Client: Which surface of the target does this antibody Fv cover? The target is a DNA-binding protein from Campylobacterota, possibly just one domain of it.

Target sequence: MENAKPINPKKEKDATRLTTSKLAAQLEMKTNELNKKLVLLGYLEKKNKNFYLTQEGKKAGGTTKSTGTRAYVLWDASMLEKLKEPMA

Starting design: VH: EVQLVQSGPEVKKPGASIKVSCRASGYTLTLYHTTWVRQAPGQGLEWMGWIFPKYGLKNSAQKFQGRVTMTTDTSTSTAYMEVRSLRSDDTAVYYCARLDSSDDPDDSKAYWGQGTLVTVSS VL: DIVMTQSPLSLPVTLGQPASISCRSSRGLYNEDFDNALNWFQQRPGQSPRRLIHNISNRASGVPDRFSGSGSRTDFTLKISRVEAEDVGVYYCMQDVSEPLTFGQGTKVEIK

The two are predicted to dock like this:
């Protein structure tokens, strides 16, 4: 009896958004390493030990969220493919 | 040195508005939340809302939506909170605060203004 | 809204003795995006509040080590191992998991 096909349809992937730390985990990177890459790509900027979403990062699929004591970025799942490409 | 310095006490009549200022020094105001908290005489702390100027984000407690406005003036590093249609039960000390925290121990300290007493009476 | 309930509301203490303040939330303090939960603030008479503890157990910079926080889910505790005269004031827990940010009612600590 053959195994059933994967149960992970495209629709589920498209609905998922990820924090930078969850995105880093899926890329098998440390969060700090991904933050640095996102800065090099122009999607984040570092100021005073914190990382802030840029206009280019927003266009790339980032959205800033806040709890009132912390700000963080949620990334569209499409960022996974963009970030798997090697840096020049 | 991080400091938050607020405007002085005020006495207002019901129906008036009050705009409390909060001047920030020692840090870049737009990169942090400014949170507004009030304390009625002899009572506890009540969250009113926050503003995060970098991204133009803000939120306020539902009981204040519609009559509270929070703004910033980057050129003077000053945050403002306005309460309209004042009632006697709005009498309180109003605080601005930077409550931002992170996993970095150096970011664990909160900073509060000295408070602004607003008295609403006829 | 998450209701934060402190106990006791009034806590007379003897200098040099331990003190313990309880804070209970109406729901588990979880955020789907990260694990932030509970802060403790101290307000001395006539002063602005100051943060003692963030994220349940992390002392803020400059806070003496006689203050400690513990707990999980809905039950949290602030302990003062040896009360000093400067510890008089009102202590508030606050959750920062879900808006609106909510405080406990406060616990008034005074020397008996």
């Amino acid at each position: 009896m053959e195994n059933a096909k994967p149960i992970n349809p495209k629709k589920e992937k498209d609905a998922t958004r990820l924090t930078t730390s969850k995105l880093a985990a899926q890329l098998e990177m440390k969060t700090n390493e991904l933050n640095k890459k996102l800065v090099l790509l122009g999607y984040l900027e570092k100021k005073n030990k914190n990382f802030y979403l840029t206009q280019e990062g927003k266009k790339a699929g980032g959205t800033t969220k806040s709890t009132g004591t912390r700000a963080y970025v949620l990334w569209d799942a499409s960022m996974l493919e963009k970030l798997k490409e090697p840096m020049a | 040195e991080v400091q938050l310095v607020q405007s002085g006490p005020e006495v207002k009549k019901p129906g008036a508005s009050i705009k409390v200022s909060c001047r920030a020094s020692g840090y870049t105001l737009t990169l942090y939340h400014t949170t507004w908290v009030r304390q009625a005489p002899g009572q506890g702390l009540e969250w009113m809302g926050w503003i995060f100027p970098k991204y133009g984000l803000k939120n306020s407690a539902q009981k204040f939506q519609g009559r509270v406005t929070m703004t910033t003036d980057t050129s003077t590093s000053t945050a403002y909170m306005e309460v309209r249609s004042l009632r006697s039960d709005d009498t309180a000390v109003y605080y601005c605060a930077r409550l931002d925290s992170s996993d970095d121990p150096d970011d664990s300290k909160a900073y509060w203004g000295q408070g602004t007493l607003v008295t609403v009476s006829s | 809204d998450i209701v934060m309930t402190q106990s006791p509301l009034s806590l007379p203490v003897t200098l040099g003795q331990p003190a313990s303040i309880s804070c209970r939330s109406s729901r588990g303090l979880y955020n789907e995006d990260f694990d932030n939960a509970l802060n403790w603030f101290q307000q001395r008479p006539g002063q602005s509040p100051r943060r003692l503890i963030h994220n349940i157990s992390n002392r803020a910079s400059g806070v003496p080590d006689r203050f400690s926080g513990s707990g999980s889910r809905t039950d949290f505790t602030l302990k003062i191992s040896r009360v000093e005269a400067e510890d008089v004031g009102v202590y508030y827990c606050m959750q920062d998991v879900s808006e609106p940010l909510t405080f406990g009612q406060g616990t008034k600590v005074e020397i008996k």

Consultant: It covers mainly a group of strands and their connecting loops, with a helix at one edge. The VH loops lie across the strands around target Tyr52, and both chains meet the target loop from Thr67 to Arg70. All structures and binding changes here come from a model's assessment of each predicted interface, not from measurement. Numbering is sequential along each chain, and binder residues carry a VH or VL label.

Client: What does VH H33F do in CDR-H1?

Consultant: It brings a large predicted loss. VH His33 hydrogen-bonds to target Ser66 and rests against Gly68, Arg70 and Ala71. With phenylalanine, the model cannot place the binder reliably. The larger ring cannot make that hydrogen bond and may fit the loop poorly.

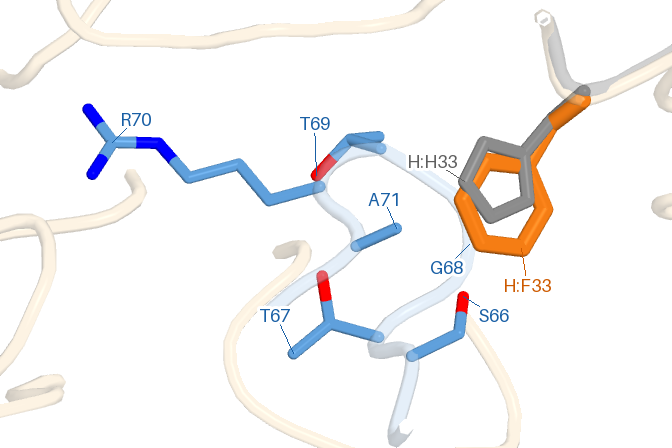
VH H33F is laid onto the earlier pose beside target Ser66 through Ala71, with the old side chain gray, the new one orange and target residues blue. Here and below, any dashes link polar atoms that lie close in one sampled model; the text counts only contacts that most of the models share.

Client: And VH L99Q, in CDR-H3?

Consultant: Predicted affinity falls sharply. VH Leu99 only grazes target Thr69, yet glutamine leaves the complex without a dependable arrangement. So slight a contact does not explain this; perhaps the hydrophobic leucine supports the shape of CDR-H3.

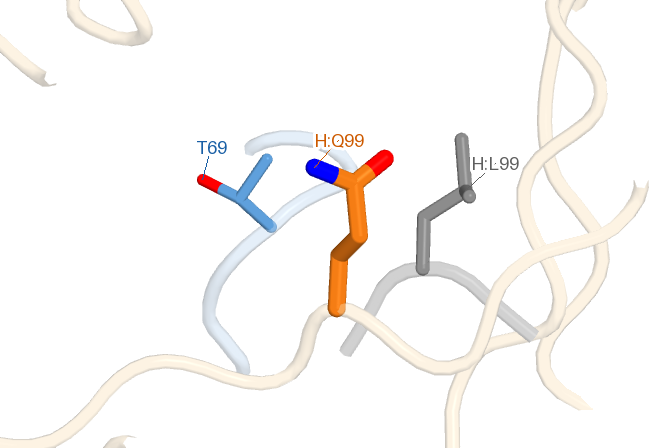
VH L99Q is shown with target Thr69.

Client: How does VL F34H fare in CDR-L1?

Consultant: Predicted binding is about the same. VL Phe34 lies against target Thr67 and Tyr72, whereas histidine keeps no consistent contact. That packing appears dispensable, and the starting design remains the running best.

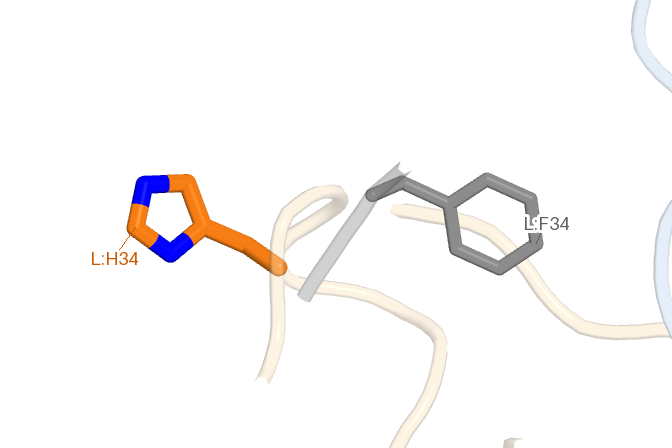
VL F34H is shown with the old binder laid onto the new pose and no target residue close enough to draw.

Client: What about VH Y32I, in CDR-H1?

Consultant: This variant underperforms in silico. VH Tyr32 brushes target Asn48 and Asn50, and isoleucine brushes only Asn50. These faint contacts explain little, though a side chain branched near the backbone might sit awkwardly in this binder loop.

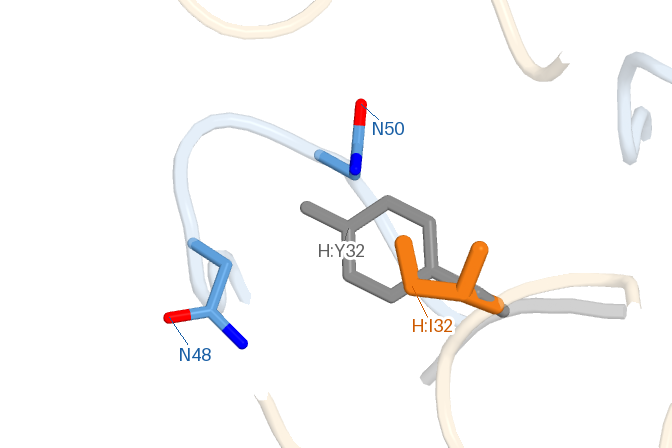
VH Y32I is shown with target Asn48 and Asn50.

Client: What happens with VH H33Q?

Consultant: It is a far poorer predicted binder. Histidine's hold on target Ser66 and the adjoining loop gives way to an uncertain placement of the binder. Glutamine can hydrogen-bond and phenylalanine has a ring, but neither substitutes, which suggests that the site needs compact ring shape and polarity together.

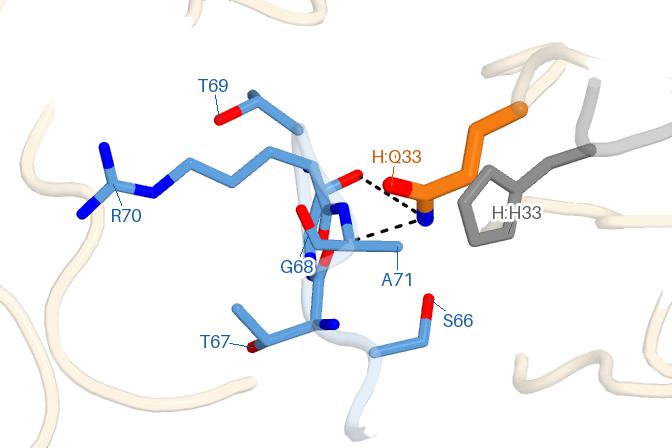
VH H33Q is shown with target Ser66 through Ala71.

Client: And proline in CDR-L1, VL F34P?

Consultant: Predicted affinity holds level. Proline packs against target Arg70 and Tyr72, where phenylalanine meets Thr67 and Tyr72, and VL Asp33 gains a hydrogen bond to target Ser21. An aromatic ring seems optional here. The edit is not carried forward.

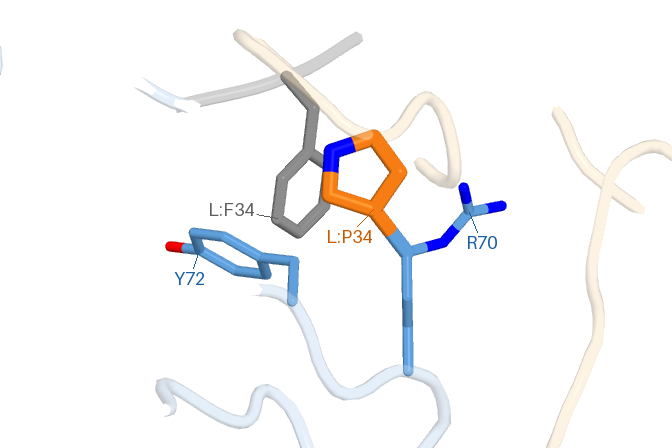
VL F34P is shown with target Arg70 and Tyr72, with the old binder laid onto the new pose.

Client: What does VL A37S do, at the end of CDR-L1?

Consultant: It gives a predicted gain and becomes the running best. Neither alanine nor serine touches the target consistently. Nearby, however, VL Asp33 gains a hydrogen bond to target Thr19, and VL Asn36 gains them to target Thr67 and Thr69. The added hydroxyl may act indirectly, settling CDR-L1 so that its polar groups meet those threonines.

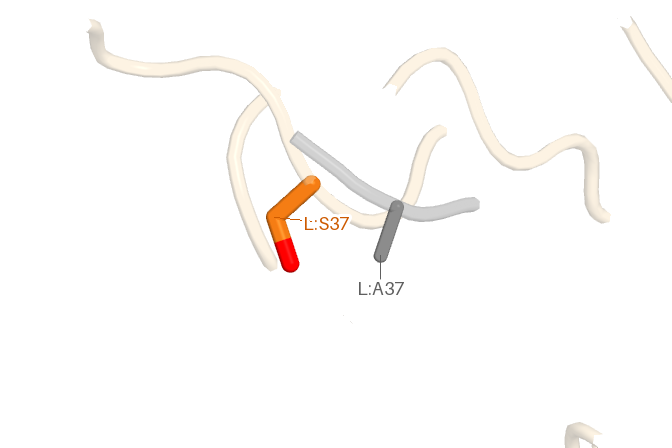
VL A37S is shown with no target residue close enough to draw.

Client: With that serine in place, how does VH H33F fare?

Consultant: It is again predicted to impair binding severely. In the running best, VH His33 hydrogen-bonds to target Ser66 and nestles against Gly68 through Ala71. Phenylalanine yields no trustworthy pose, so the preference for histidine seems to survive the VL edit.

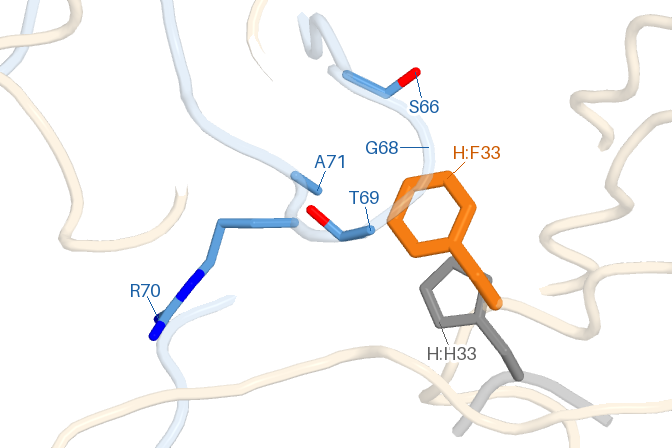
VH H33F is shown with target Ser66 and Gly68 through Ala71.

Client: What about VH L57K, in CDR-H2?

Consultant: It outperforms the running best in silico and is carried forward with VL A37S. Leucine scarcely reaches target Thr64, while lysine packs against it and hydrogen-bonds to its backbone. A long chain ending in a donor plausibly suits this strand. VH His33 also gains packing on target Ser66 and a hydrogen bond to the Gly68 backbone, and VH Trp50 meets target Thr67. In exchange, VL Glu32 loses its packing and salt bridge with target Lys22, and VL Asp33 its bond to target Thr19.

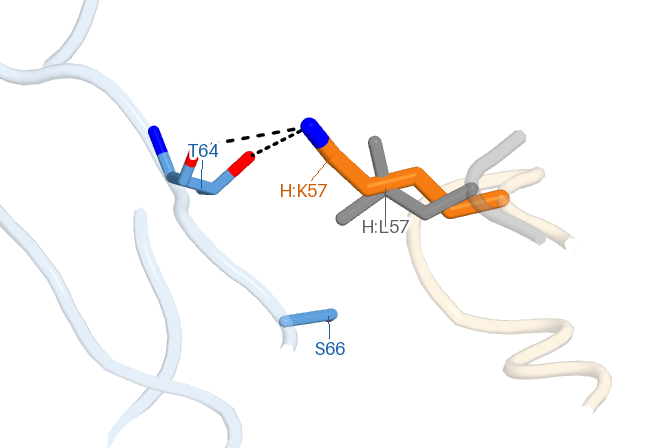
VH L57K is shown with target Thr64 and Ser66.

Client: And VH T28Q, in CDR-H1?

Consultant: There is no clear predicted change. Both threonine and glutamine merely skim target Asn48. A salt bridge appears between VL Glu32 and target Lys65 without evident benefit, and the running best stands.

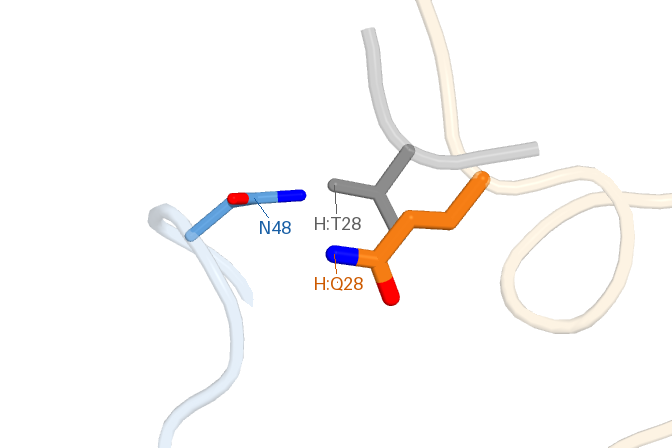
VH T28Q is shown with target Asn48.

Client: What comes of VL E32W, in CDR-L1?

Consultant: It performs about equally in silico and is not kept. Tryptophan adds packing against target Lys5 and Lys11 and retains glutamate's backbone hydrogen bond to target Lys22. That bond needs no particular side chain, which may explain the tolerance.

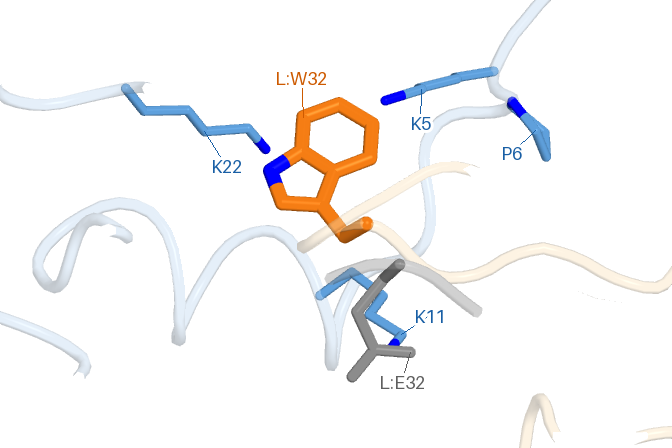
VL E32W is shown with target Lys5, Pro6, Lys11 and Lys22.

Client: How about VH D107W, in CDR-H3?

Consultant: Predicted binding hardly moves, so aspartate stays. It lightly touches target Lys49, whereas tryptophan leans on target Asn50, and VL Glu32 again pairs with target Lys65. Extra bulk at this edge seems to offer little.

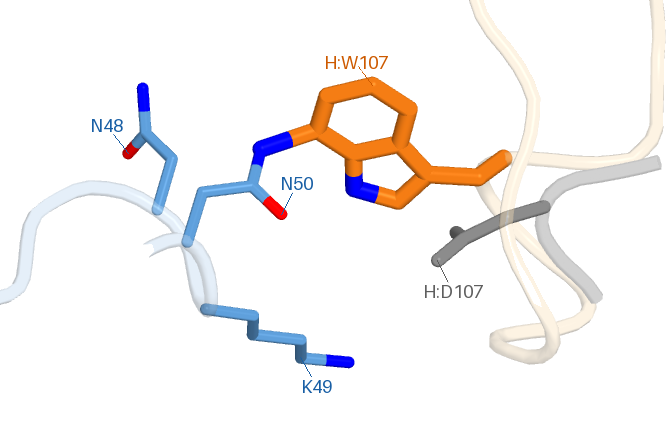
VH D107W is shown with target Asn48, Lys49 and Asn50.

Client: What does VL D33P do in CDR-L1?

Consultant: The variant is a comparable predicted binder. In the running best, VL Asp33 forms a salt bridge with target Lys65, hydrogen-bonds to Tyr72 and packs against Tyr72 and Leu74. Proline instead rests on target Thr19 and Lys22. VL Glu32 loses its backbone bond to target Lys22, while VH Asp100 gains contact with target Thr69. CDR-L1 apparently has alternative ways to sit, and the edit is not kept.

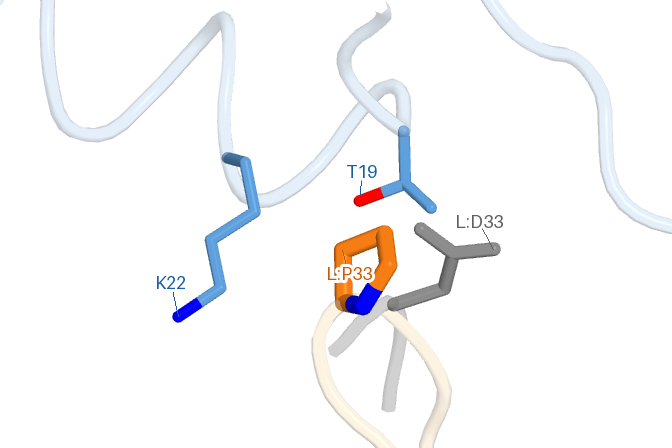
VL D33P is shown with target Thr19 and Lys22, with the old binder laid onto the new pose.

Client: And VL E99D, in CDR-L3?

Consultant: The predicted effect is neutral, leaving the running best in place. Glutamate grazes target Ser66 and Thr67, and the shorter aspartate only Thr67. VL Ser37 gains a hydrogen bond to target Arg70 as VH His33 loses its bond to the target Gly68 backbone, changes that may offset each other.

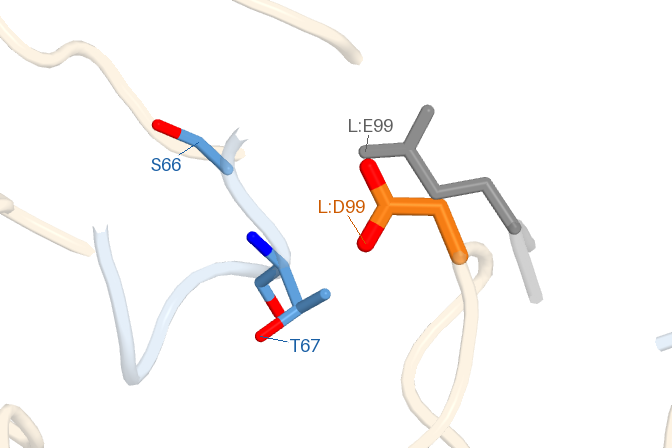
VL E99D is shown with target Ser66 and Thr67.

Client: How does VH Y32Q compare?

Consultant: It roughly matches the running best in silico and is not adopted. Glutamine, like tyrosine, just brushes target Asn50, and VH Asp100 picks up packing on target Thr69. The ring thus seems unnecessary. Isoleucine's predicted loss could reflect its branching or lack of polarity, although that edit sits in a different background.

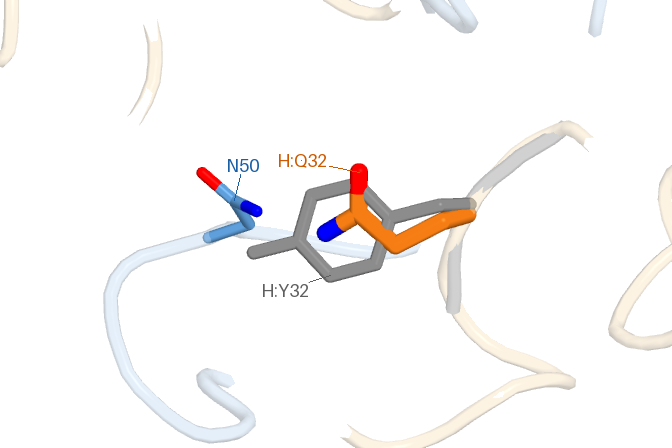
VH Y32Q is shown with target Asn50.

Client: What about its neighbor, with VH L31K?

Consultant: Predicted affinity falls steeply. VH Leu31 packs against target Lys47 and Tyr52 and makes a backbone hydrogen bond to Tyr52. Lysine loses these contacts and puts a positive charge near target Lys47, probably causing repulsion. The binder shifts: VH Lys54 loses its salt bridge with target Glu45, and VH His33 its bond to target Gly68 and packing on Ala71. New hydrogen bonds from VL Asp33 to target Ser21 do not compensate.

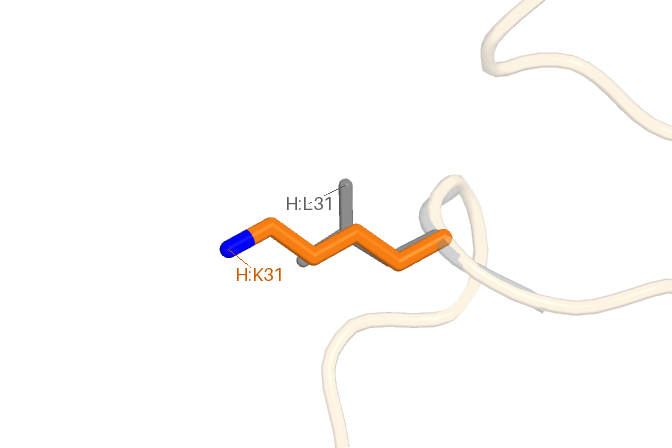
VH L31K is shown with the old binder laid onto the new pose and no target residue close enough to draw.

Client: And asparagine there, VH L31N?

Consultant: It also brings a large predicted loss. Asparagine keeps the backbone bond and packing with target Tyr52 but no longer lies against Lys47. VH His33 loses its bond to target Gly68 and VH Trp50 its contact with target Thr67, although VH Asp104 gains packing on target Lys49. Charge alone therefore cannot explain both variants. Leucine probably supplies a hydrophobic fit against the target's lysine stem and tyrosine ring.

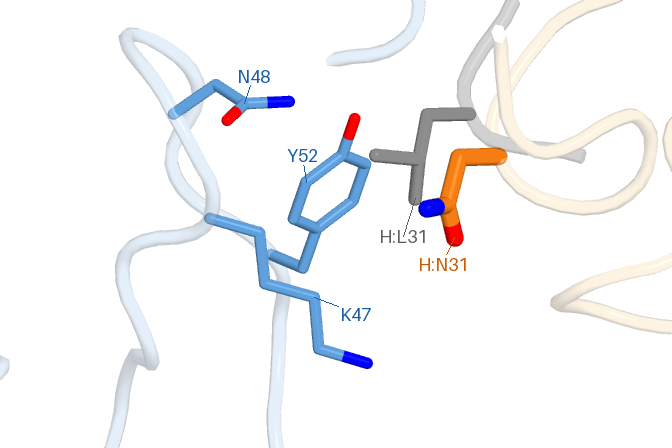
VH L31N is shown with target Lys47, Asn48 and Tyr52.

Client: What happens with VH K57G?

Consultant: It is predicted to impair binding greatly. Glycine gives up lysine's packing and hydrogen bond at target Thr64. VH Trp50 also loses contact with target Thr67, and VL Glu32 its backbone bond to target Lys22. Together with the leucine comparison, this suggests that reach and a donor matter here, though glycine may also loosen CDR-H2.

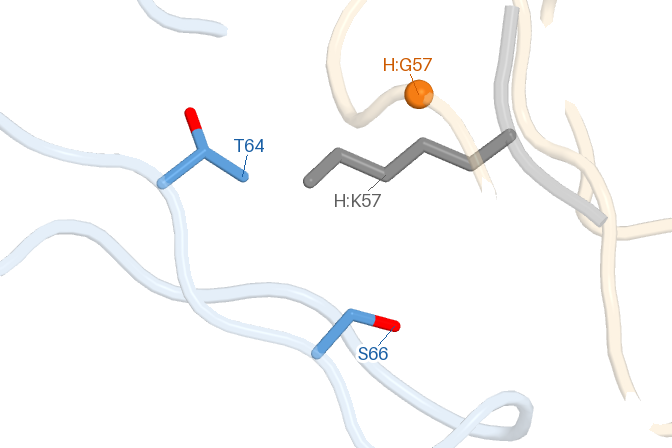
VH K57G is shown with target Thr64 and Ser66.

Client: Which design is best overall?

Consultant: The one carrying VL A37S/VH L57K. It is a far better predicted binder than the start, with moderate confidence in its modelled interface.

Final design: VH: EVQLVQSGPEVKKPGASIKVSCRASGYTLTLYHTTWVRQAPGQGLEWMGWIFPKYGKKNSAQKFQGRVTMTTDTSTSTAYMEVRSLRSDDTAVYYCARLDSSDDPDDSKAYWGQGTLVTVSS VL: DIVMTQSPLSLPVTLGQPASISCRSSRGLYNEDFDNSLNWFQQRPGQSPRRLIHNISNRASGVPDRFSGSGSRTDFTLKISRVEAEDVGVYYCMQDVSEPLTFGQGTKVEIK

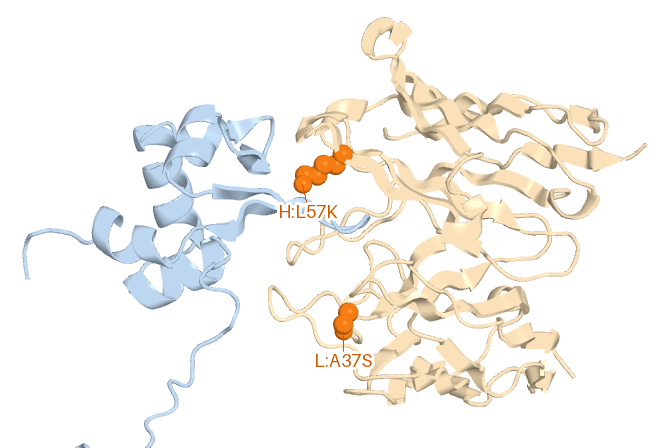
The whole final complex is shown with the target pale blue, the binder pale orange and the side chains that differ from the start as orange spheres.

Client: So what does this target want from a binder?

Consultant: The predictions favor hydrophobic VH Leu31 against target Lys47 and Tyr52, the compact polar ring of VH His33 against the target stretch from Ser66 to Ala71, and a long donor, VH Lys57, reaching the target Thr64 backbone. They also favor VH Leu99 and VL Ser37, probably as loop supports. VH Trp50, Phe52, Lys54, Tyr55 and Ser101 and VL Asp96 make further modelled contacts, but no variant tests them.

They disfavor phenylalanine or glutamine at VH 33, lysine or asparagine at VH 31, glycine at VH 57, glutamine at VH 99 and, less strongly, isoleucine at VH 32. VL 32 to 34 tolerate the edits tried, and adding tryptophan at the rim brings no predicted gain.